Designing a minibinder for a Streptomyces acyl carrier protein

A serine at the start of a helix marks this site on the target, an acyl carrier protein from Streptomyces. Such proteins carry their phosphopantetheine arm on a conserved serine. All structures and binding outcomes here are computed predictions, and none comes from an assay.

Target sequence: MSEPTPPSAPDADALLALVLATAGEVFGHQVVATDDFFALGGDSVAAVELATSLEERLDLDVDSRLIFSTDSIGDLAHHLLRAAGETATTADRGPAVGEDR

Starting binder, a helical protein of 94 residues: PSERERRRREKLIEFFEEEFVGPMEVLLLEAAGEEPSEELKAKGEFYYRLKSPDFMLREVDSIIDYFRRNPEDEELARAAEEVRRKLEELRAAQ

Computed backbone of the complex, before any changes:
């Protein structure tokens, strides 16, 4: 339905700001990059809510388990930035295997 | 019901099945002295390996609450309540 951004390569600052704003909506207060999801009071439903909202806003498939595996909301944004870049650049083939670091 | 709400519900169902139902089956097999398959142990690896039944008990209450808010999800709420009861039994046996 929505075709605009992010079309090709997301702006890292814009993506981080979006992730923080989205998390703030889920928790009902301001969230900063160093906040830990569980320390904010995050639970399984909150993780699913956050993943769903991010998926819609970023046009990415966001796994709720990713939210549990990151150390901070900023770390989550970093993972999503990488995923968004890969999706935008690999339209003719599936994602490359072996991107473990 | 918006598309976002429908997608959120789908994600929660998938999460519940992978992170609660699967790990519950692993815990039940282990309590019975049986070895779970590698495929079953891969389900819910995050919760089973890194978290405990006590953590799962706290988290499943949120899921029960979510499913109970929508009459359409009554069957899922009952499934989550069953997971909760089995987790309580496993915790009590520790």
């Amino acid at each position: 339905m929505s075709e605009p951004t992010p079309p090709s390569a997301p702006d890292a600052d814009a993506l981080l700001a979006l992730v923080l704003a989205t998390a703030g909506e889920v928790f009902g207060h301001q969230v900063v990059a160093t906040d830990d999801f569980f320390a904010l009071g995050g639970d399984s439903v909150a993780a699913v809510e956050l993943a769903t909202s991010l998926e819609e806003r970023l046009d990415l498939d966001v796994d709720s388990r990713l939210i549990f595996s990151t150390d901070s909301i900023g770390d989550l944004a970093h993972h999503l930035l990488r995923a968004a870049g890969e999706t935008a650049t690999t339209a003719d083939r599936g994602p490359a295997v072996g991107e473990d670091r | 019901p918006s598309e976002r709400e429908r997608r959120r519900r789908e994600k929660l169902i998938e999460f519940f099945e992978e992170e609660f139902v699967g790990p519950m089956e692993v815990l039940l097999l282990e309590a019975a002295g049986e070895e779970p398959s590698e495929e079953l142990k891969a389900k819910g690896e995050f919760y089973y390996r890194l978290k405990s039944p006590d953590f799962m008990l706290r988290e499943v209450d949120s899921i029960i609450d979510y499913f109970r808010r929508n009459p359409e999800d009554e069957e899922l709420a009952r499934a989550a309540e069953e997971v909760r009861r089995k987790l309580e039994e496993l915790r009590a046996a520790q």

That serine is the target's Ser44. Every swap is in the binder, and each variant is built on and compared with the running best, initially the starting design.

1. Q: What follows from arginine 7 to valine, lysine 11 to glutamate, glutamate 19 to aspartate and isoleucine 63 to arginine? A: Predicted binding is far weaker, with no reliable placement of the binder. Its Arg7 and Lys11 form salt bridges with the target's Glu55 and Asp61, so removing one charge and reversing the other may hurt, though neither swap is isolated.

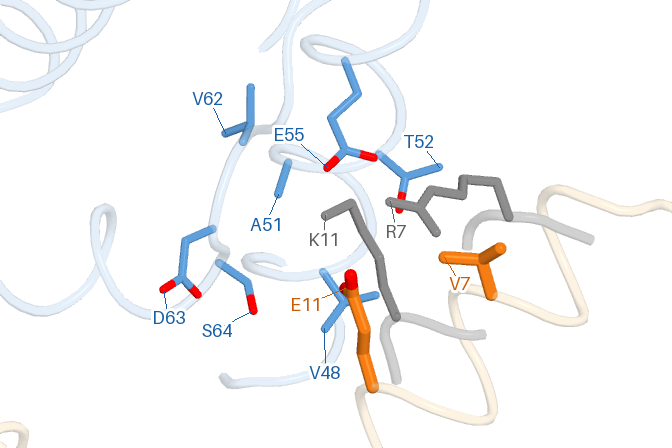
Lysine 11 to glutamate and arginine 7 to valine near the target's Thr52 and Glu55, with old side chains gray, new ones orange and target residues blue. Throughout, dashed lines are the polar contacts of just the one model drawn; the text goes by what most predictions agree on, which may be fewer bonds.

2. Q: What does phenylalanine 46 to alanine do? A: Computed binding goes down sharply, and the pose becomes uncertain. The ring only grazes the target's Ser69, so its contacts do not explain the loss.

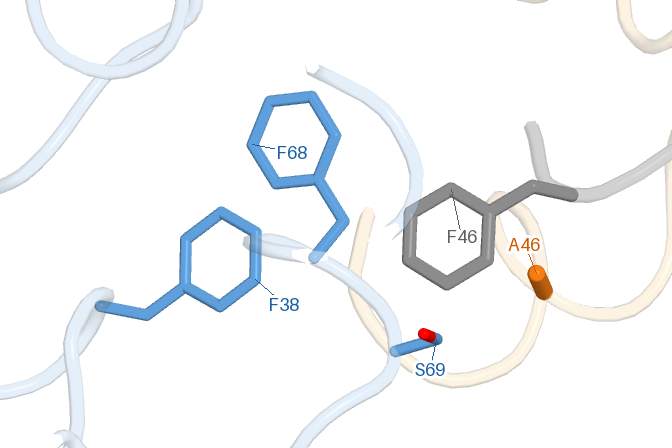
Phenylalanine 46 to alanine, with the target's Phe38, Phe68 and Ser69.

3. Q: What about leucine 12 to arginine, glutamate 19 to aspartate, glutamate 59 to leucine and tyrosine 66 to arginine? A: The predicted effect is strongly negative, leaving no dependable pose. Charges replace side chains resting on the target's Val48 and Val45, and leucine cannot supply the binder's Glu59 hydrogen bonds to the target's Ser44. Either could matter.

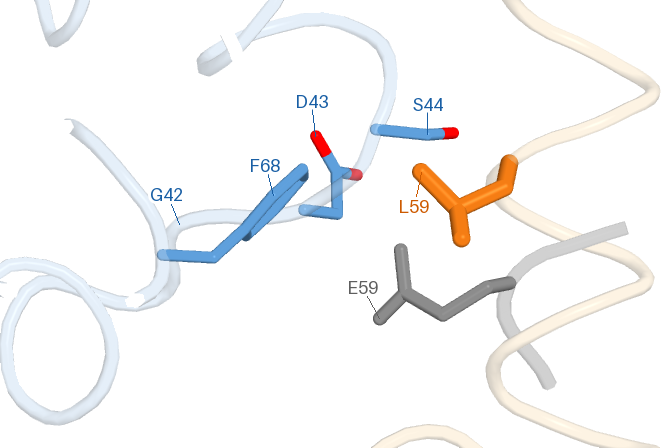
Glutamate 59 to leucine, with the target's Asp43 and Ser44.

4. Q: How do arginine 7 to phenylalanine, phenylalanine 15 to tryptophan, phenylalanine 46 to alanine and glutamate 59 to methionine fare? A: The variant is predicted to bind far more weakly, and its placement is unclear. Tryptophan may crowd the space between the target's Val48 and Phe68, but the swap at 46 is already costly alone.

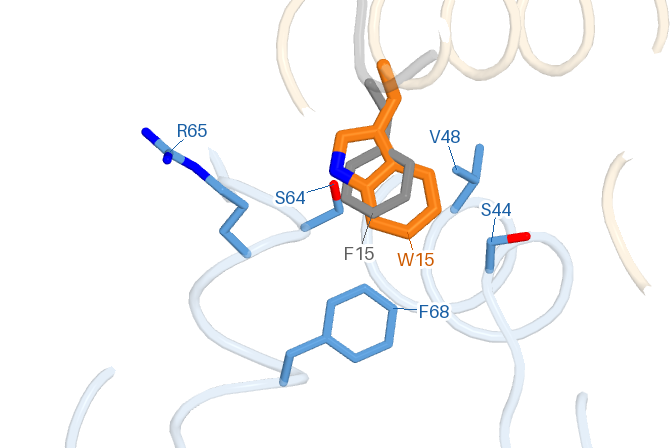
Phenylalanine 15 to tryptophan, with the target's Val48, Arg65 and Phe68.

5. Q: What comes of arginine 4 to methionine? A: Computed binding is about unchanged, and the starting design stays. Methionine gives up a salt bridge to the target's Glu56 and lies against its Ser53, suggesting that this bridge is dispensable.

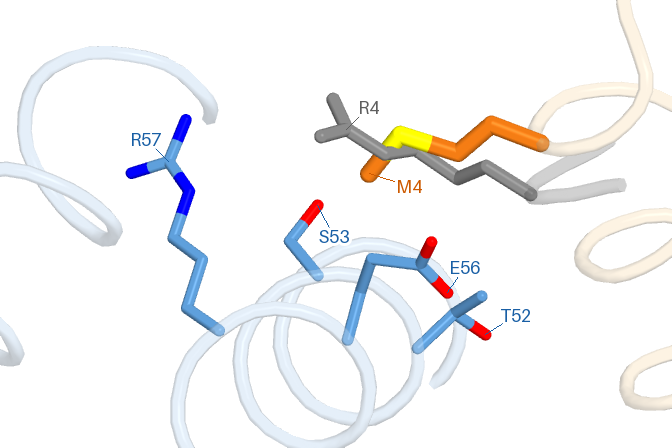
Arginine 4 to methionine, with the target's Ser53 and Glu56.

6. Q: What happens with glutamate 19 to tyrosine, phenylalanine 46 to isoleucine and glutamate 59 to threonine? A: Predicted binding is weaker, with no trustworthy pose. Tyrosine cannot keep the salt bridge to the target's Arg65, and threonine may not reach its Ser44. Their separate effects are unknown.

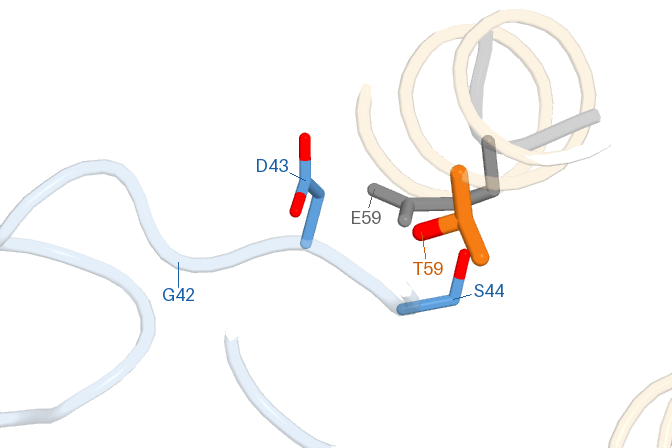
Glutamate 59 to threonine, with the target's Asp43 and Ser44.

7. Q: How does glycine 44 to aspartate fare? A: The predicted effect is roughly neutral, and the swap is not kept. Neither residue makes lasting contact with the target.

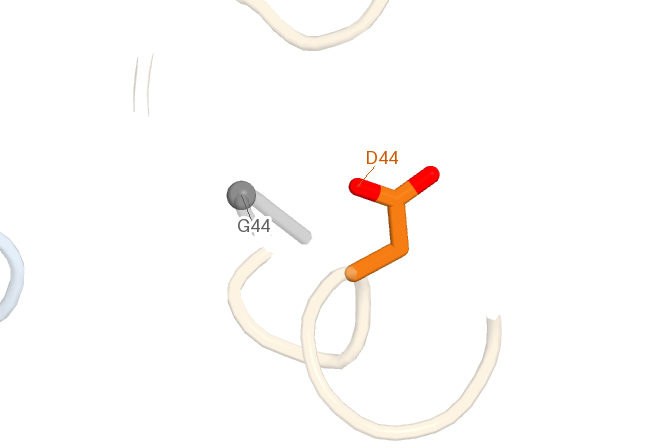
Glycine 44 to aspartate, with the old binder laid onto the new pose and no target residue near enough to draw.

8. Q: What about arginine 4 to lysine, glycine 44 to alanine, phenylalanine 46 to leucine and phenylalanine 55 to tyrosine? A: Computed binding goes down, and placement is uncertain. The binder's Phe55, which meets the target's Phe38, gains a polar hydroxyl, while position 46 again loses its ring. The cause is unresolved.

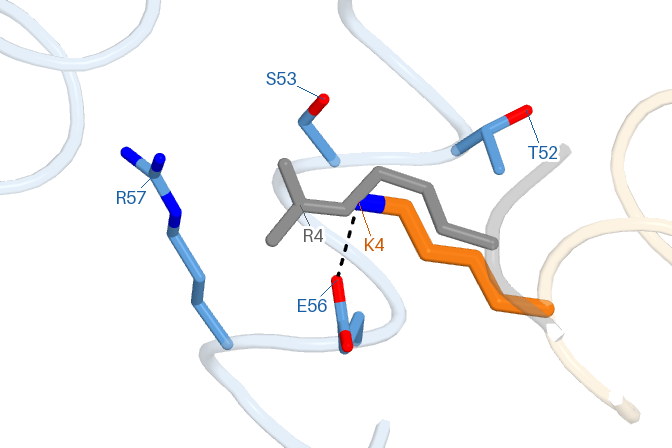
Arginine 4 to lysine, with the target's Ser53 and Glu56.

9. Q: What does arginine 8 to histidine do? A: Predicted binding holds about level, so the running best stands. Arginine lies along the target's Glu49 and Thr52, whereas histidine hydrogen-bonds to the backbone of its Val45 and Glu49. The binder's Arg7 trades salt bridges with the target's Glu55 and Asp61 for one with Glu56, so gains and losses may cancel.

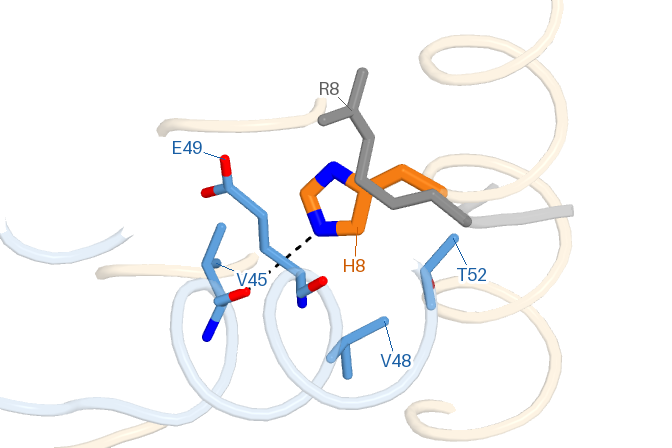
Arginine 8 to histidine, with the target's Val45, Glu49 and Thr52.

10. Q: What follows from glutamate 59 to lysine? A: This is predicted to destabilize the complex greatly, and no clear pose emerges. Glutamate accepts hydrogen bonds from the target's Ser44, including its backbone. Lysine cannot, and its positive charge probably suits the start of a helix poorly.

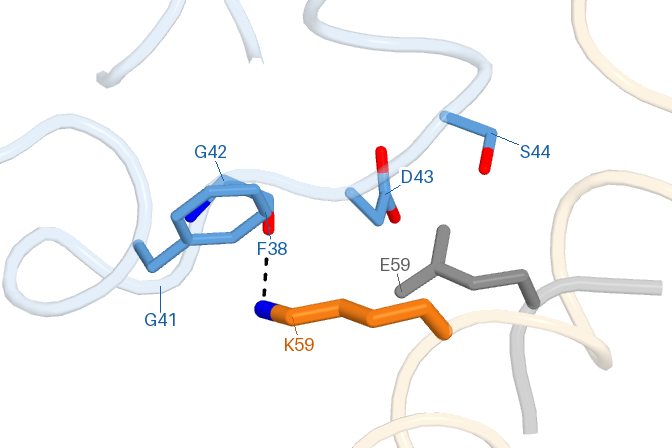
Glutamate 59 to lysine, with the target's Asp43 and Ser44.

11. Q: And glutamate 59 to alanine? A: Predicted binding is weaker, again without a reliable pose. Alanine removes the acceptor for the target's Ser44 but adds no positive charge, which may explain why it costs less than lysine.

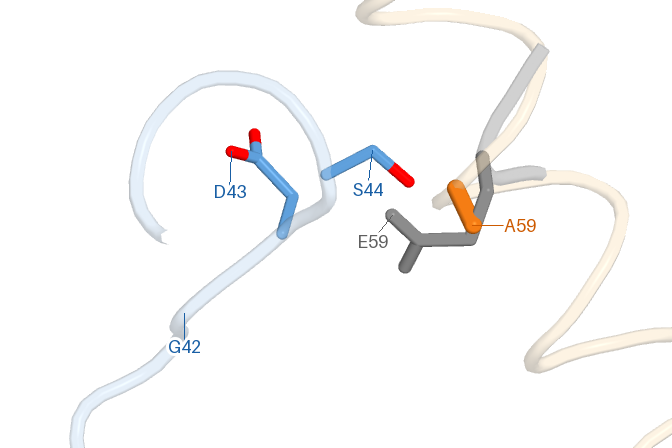
Glutamate 59 to alanine, with the target's Asp43 and Ser44.

12. Q: How do arginine 8 to serine, leucine 12 to phenylalanine, phenylalanine 20 to leucine and serine 62 to aspartate fare? A: Computed binding goes down steeply, leaving the pose in doubt. The binder's Ser62 hydrogen-bonds to the target's Asp43, which aspartate could repel. Extra bulk against the target's Val48 is another possible cause.

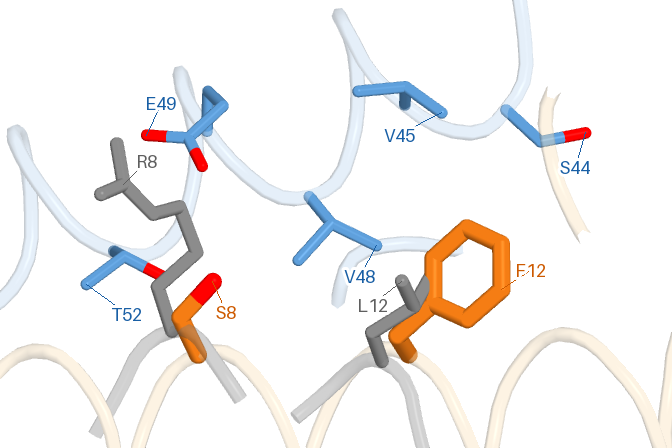
Arginine 8 to serine and leucine 12 to phenylalanine, with the target's Val48, Glu49 and Thr52.

13. Q: What about lysine 11 to arginine, glutamate 45 to alanine and glutamate 59 to lysine? A: The predicted effect is strongly negative, with no dependable placement. Lysine at 59 could account for this alone, so little is learned about the other swaps.

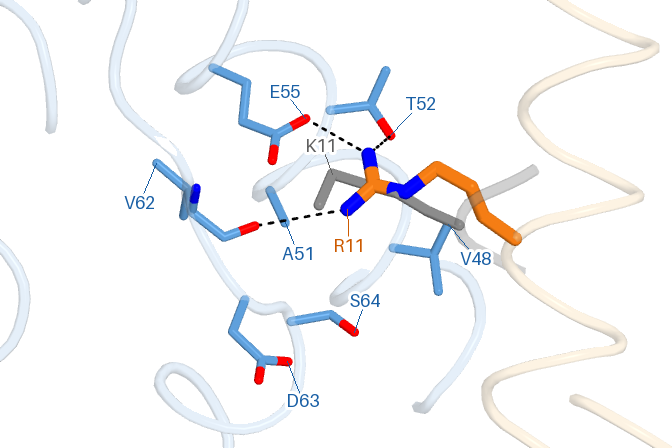
Lysine 11 to arginine, with the target's Glu55 and Val62.

14. Q: What does glutamate 59 to aspartate do? A: Predicted binding is stronger, and this becomes the running best. Aspartate keeps the hydrogen bonds to the target's Ser44 and nestles against it, despite the like charge of neighbouring Asp43. The shorter side chain may draw the proteins together, since the binder's Arg8 and Lys11 now reach the target's Val48.

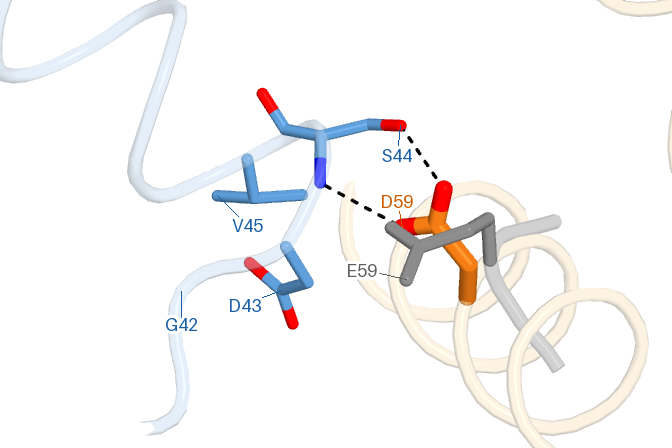
Glutamate 59 to aspartate, with the target's Asp43, Ser44 and Val45.

15. Q: What comes of arginine 4 to lysine, arginine 7 to asparagine, lysine 11 to arginine and aspartate 59 to glutamate? A: The variant is predicted to bind much more weakly, with an uncertain pose. It undoes the previous gain and removes a charge paired with the target's Glu55. Arginine may also fit poorly where the binder's Lys11 reaches the backbone of the target's Val62.

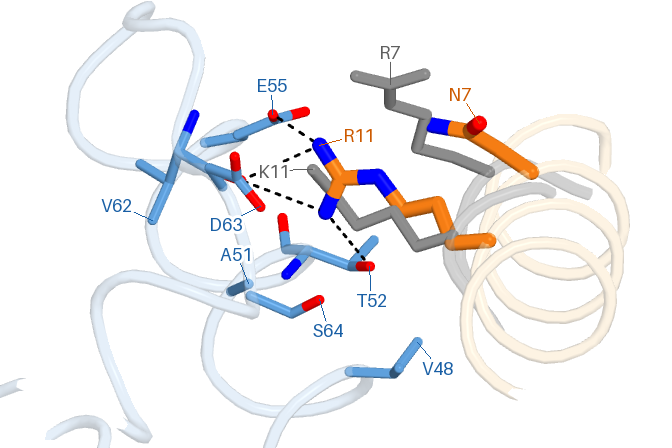
Lysine 11 to arginine and arginine 7 to asparagine, with the target's Thr52, Glu55 and Val62.

16. Q: How does phenylalanine 15 to leucine fare? A: Computed binding goes up, and leucine joins the running best. It keeps contact with the target's Ser44 and Phe68 and meets Ser64 in place of Arg65. A smaller hydrophobic side chain seems to fit more easily.

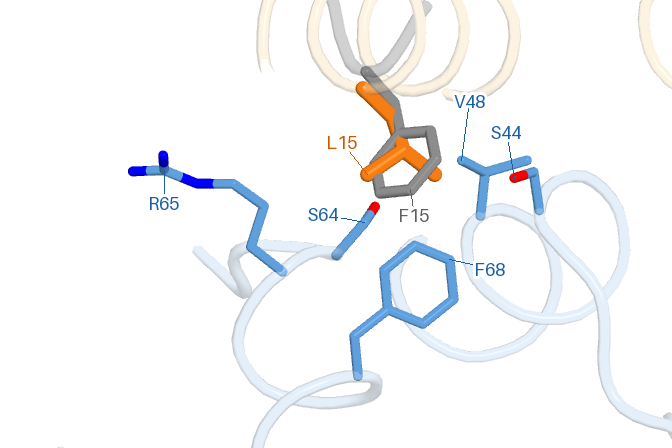
Phenylalanine 15 to leucine, with the target's Ser44, Ser64 and Phe68.

17. Q: What follows from arginine 7 to leucine, leucine 50 to lysine, lysine 51 to glutamine and aspartate 59 to asparagine? A: Predicted binding is far weaker. Asparagine preserves the hydrogen bonds to the target's Ser44, but Leu7 on the binder loses the salt bridges to the target's Glu55 and Asp61. Positions 50 and 51 lose faint contacts with the target's Phe68 and Phe38. Lost charge at 7 or 59 may contribute.

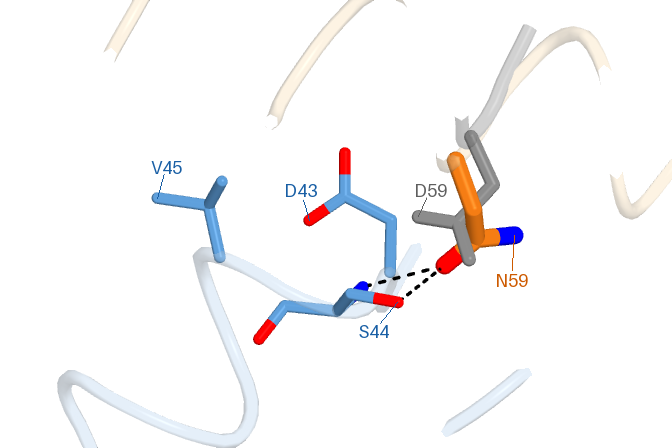
Aspartate 59 to asparagine, with the target's Asp43 and Ser44.

18. Q: What about leucine 12 to methionine, glycine 22 to proline, phenylalanine 46 to alanine and alanine 79 to lysine? A: The set is predicted to stabilize the complex, and all four carry forward. Methionine keeps contact with the target's Val48 and shifts from Ser44 to the more hydrophobic Val45. The others make no lasting target contact, and credit cannot be assigned. Alanine at 46, costly earlier, is tolerated in this setting.

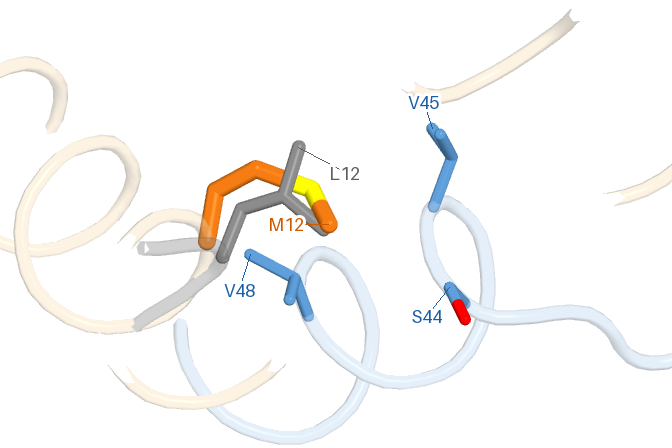
Leucine 12 to methionine, with the target's Ser44, Val45 and Val48.

19. Q: What happens with glutamate 19 to leucine, phenylalanine 20 to valine and leucine 50 to valine? A: The predicted effect is positive, and all three are kept. The binder's Leu19 gives up the salt bridge to the target's Arg65 but rests against it and Phe68. The binder's Val50 settles on the target's Phe38, while position 20 still only brushes Ser44. Better hydrophobic contact may explain the shared gain.

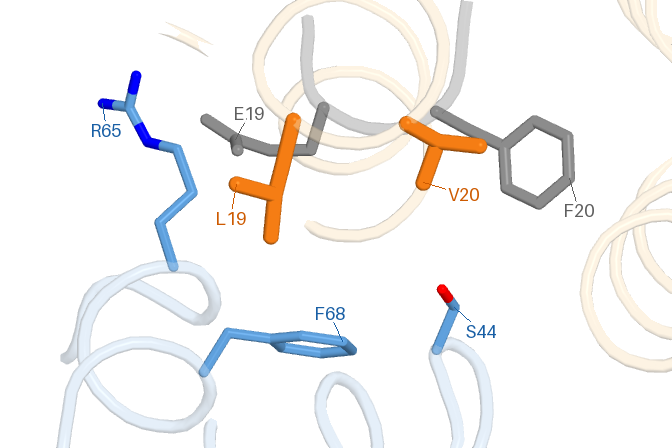
Glutamate 19 to leucine and phenylalanine 20 to valine, with the target's Ser44, Arg65 and Phe68.

The overall best combines variants 14, 16, 18 and 19. It is predicted to bind far more tightly than the start, with a confidently modelled interface.

Final sequence: PSERERRRREKMIELFEELVVPPMEVLLLEAAGEEPSEELKAKGEAYYRVKSPDFMLRDVDSIIDYFRRNPEDEELARKAEEVRRKLEELRAAQ

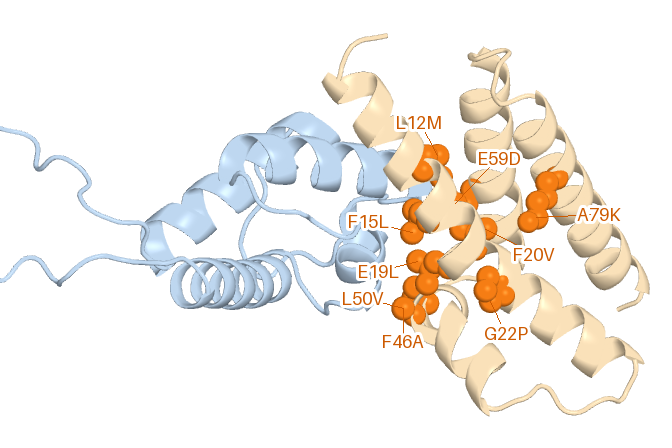
The final complex, with the target pale blue, the binder pale orange and side chains that differ from the start as orange spheres.

What does this target want from a binder? The predictions favor a short, acidic hydrogen-bond acceptor, aspartate, at binder position 59, facing the target's Ser44. They favor leucine at 15, between the target's Ser44 and Phe68. With evidence only from combined swaps, they also favor methionine at 12 against the target's Val45 and Val48, leucine at 19 against its Arg65 and Phe68, and valine at 50 against its Phe38. The binder's Arg7 and Lys11 pair with the target's Glu55 and Asp61 and appear worth keeping, while positions 4 and 8 allow some variation.

The predictions argue against lysine or alanine at binder position 59 and, less certainly, against acids at 11 or 62 and bulky rings at 12 or 15. Position 46 calls for care, since the predicted effect of removing its ring depends on the rest of the binder.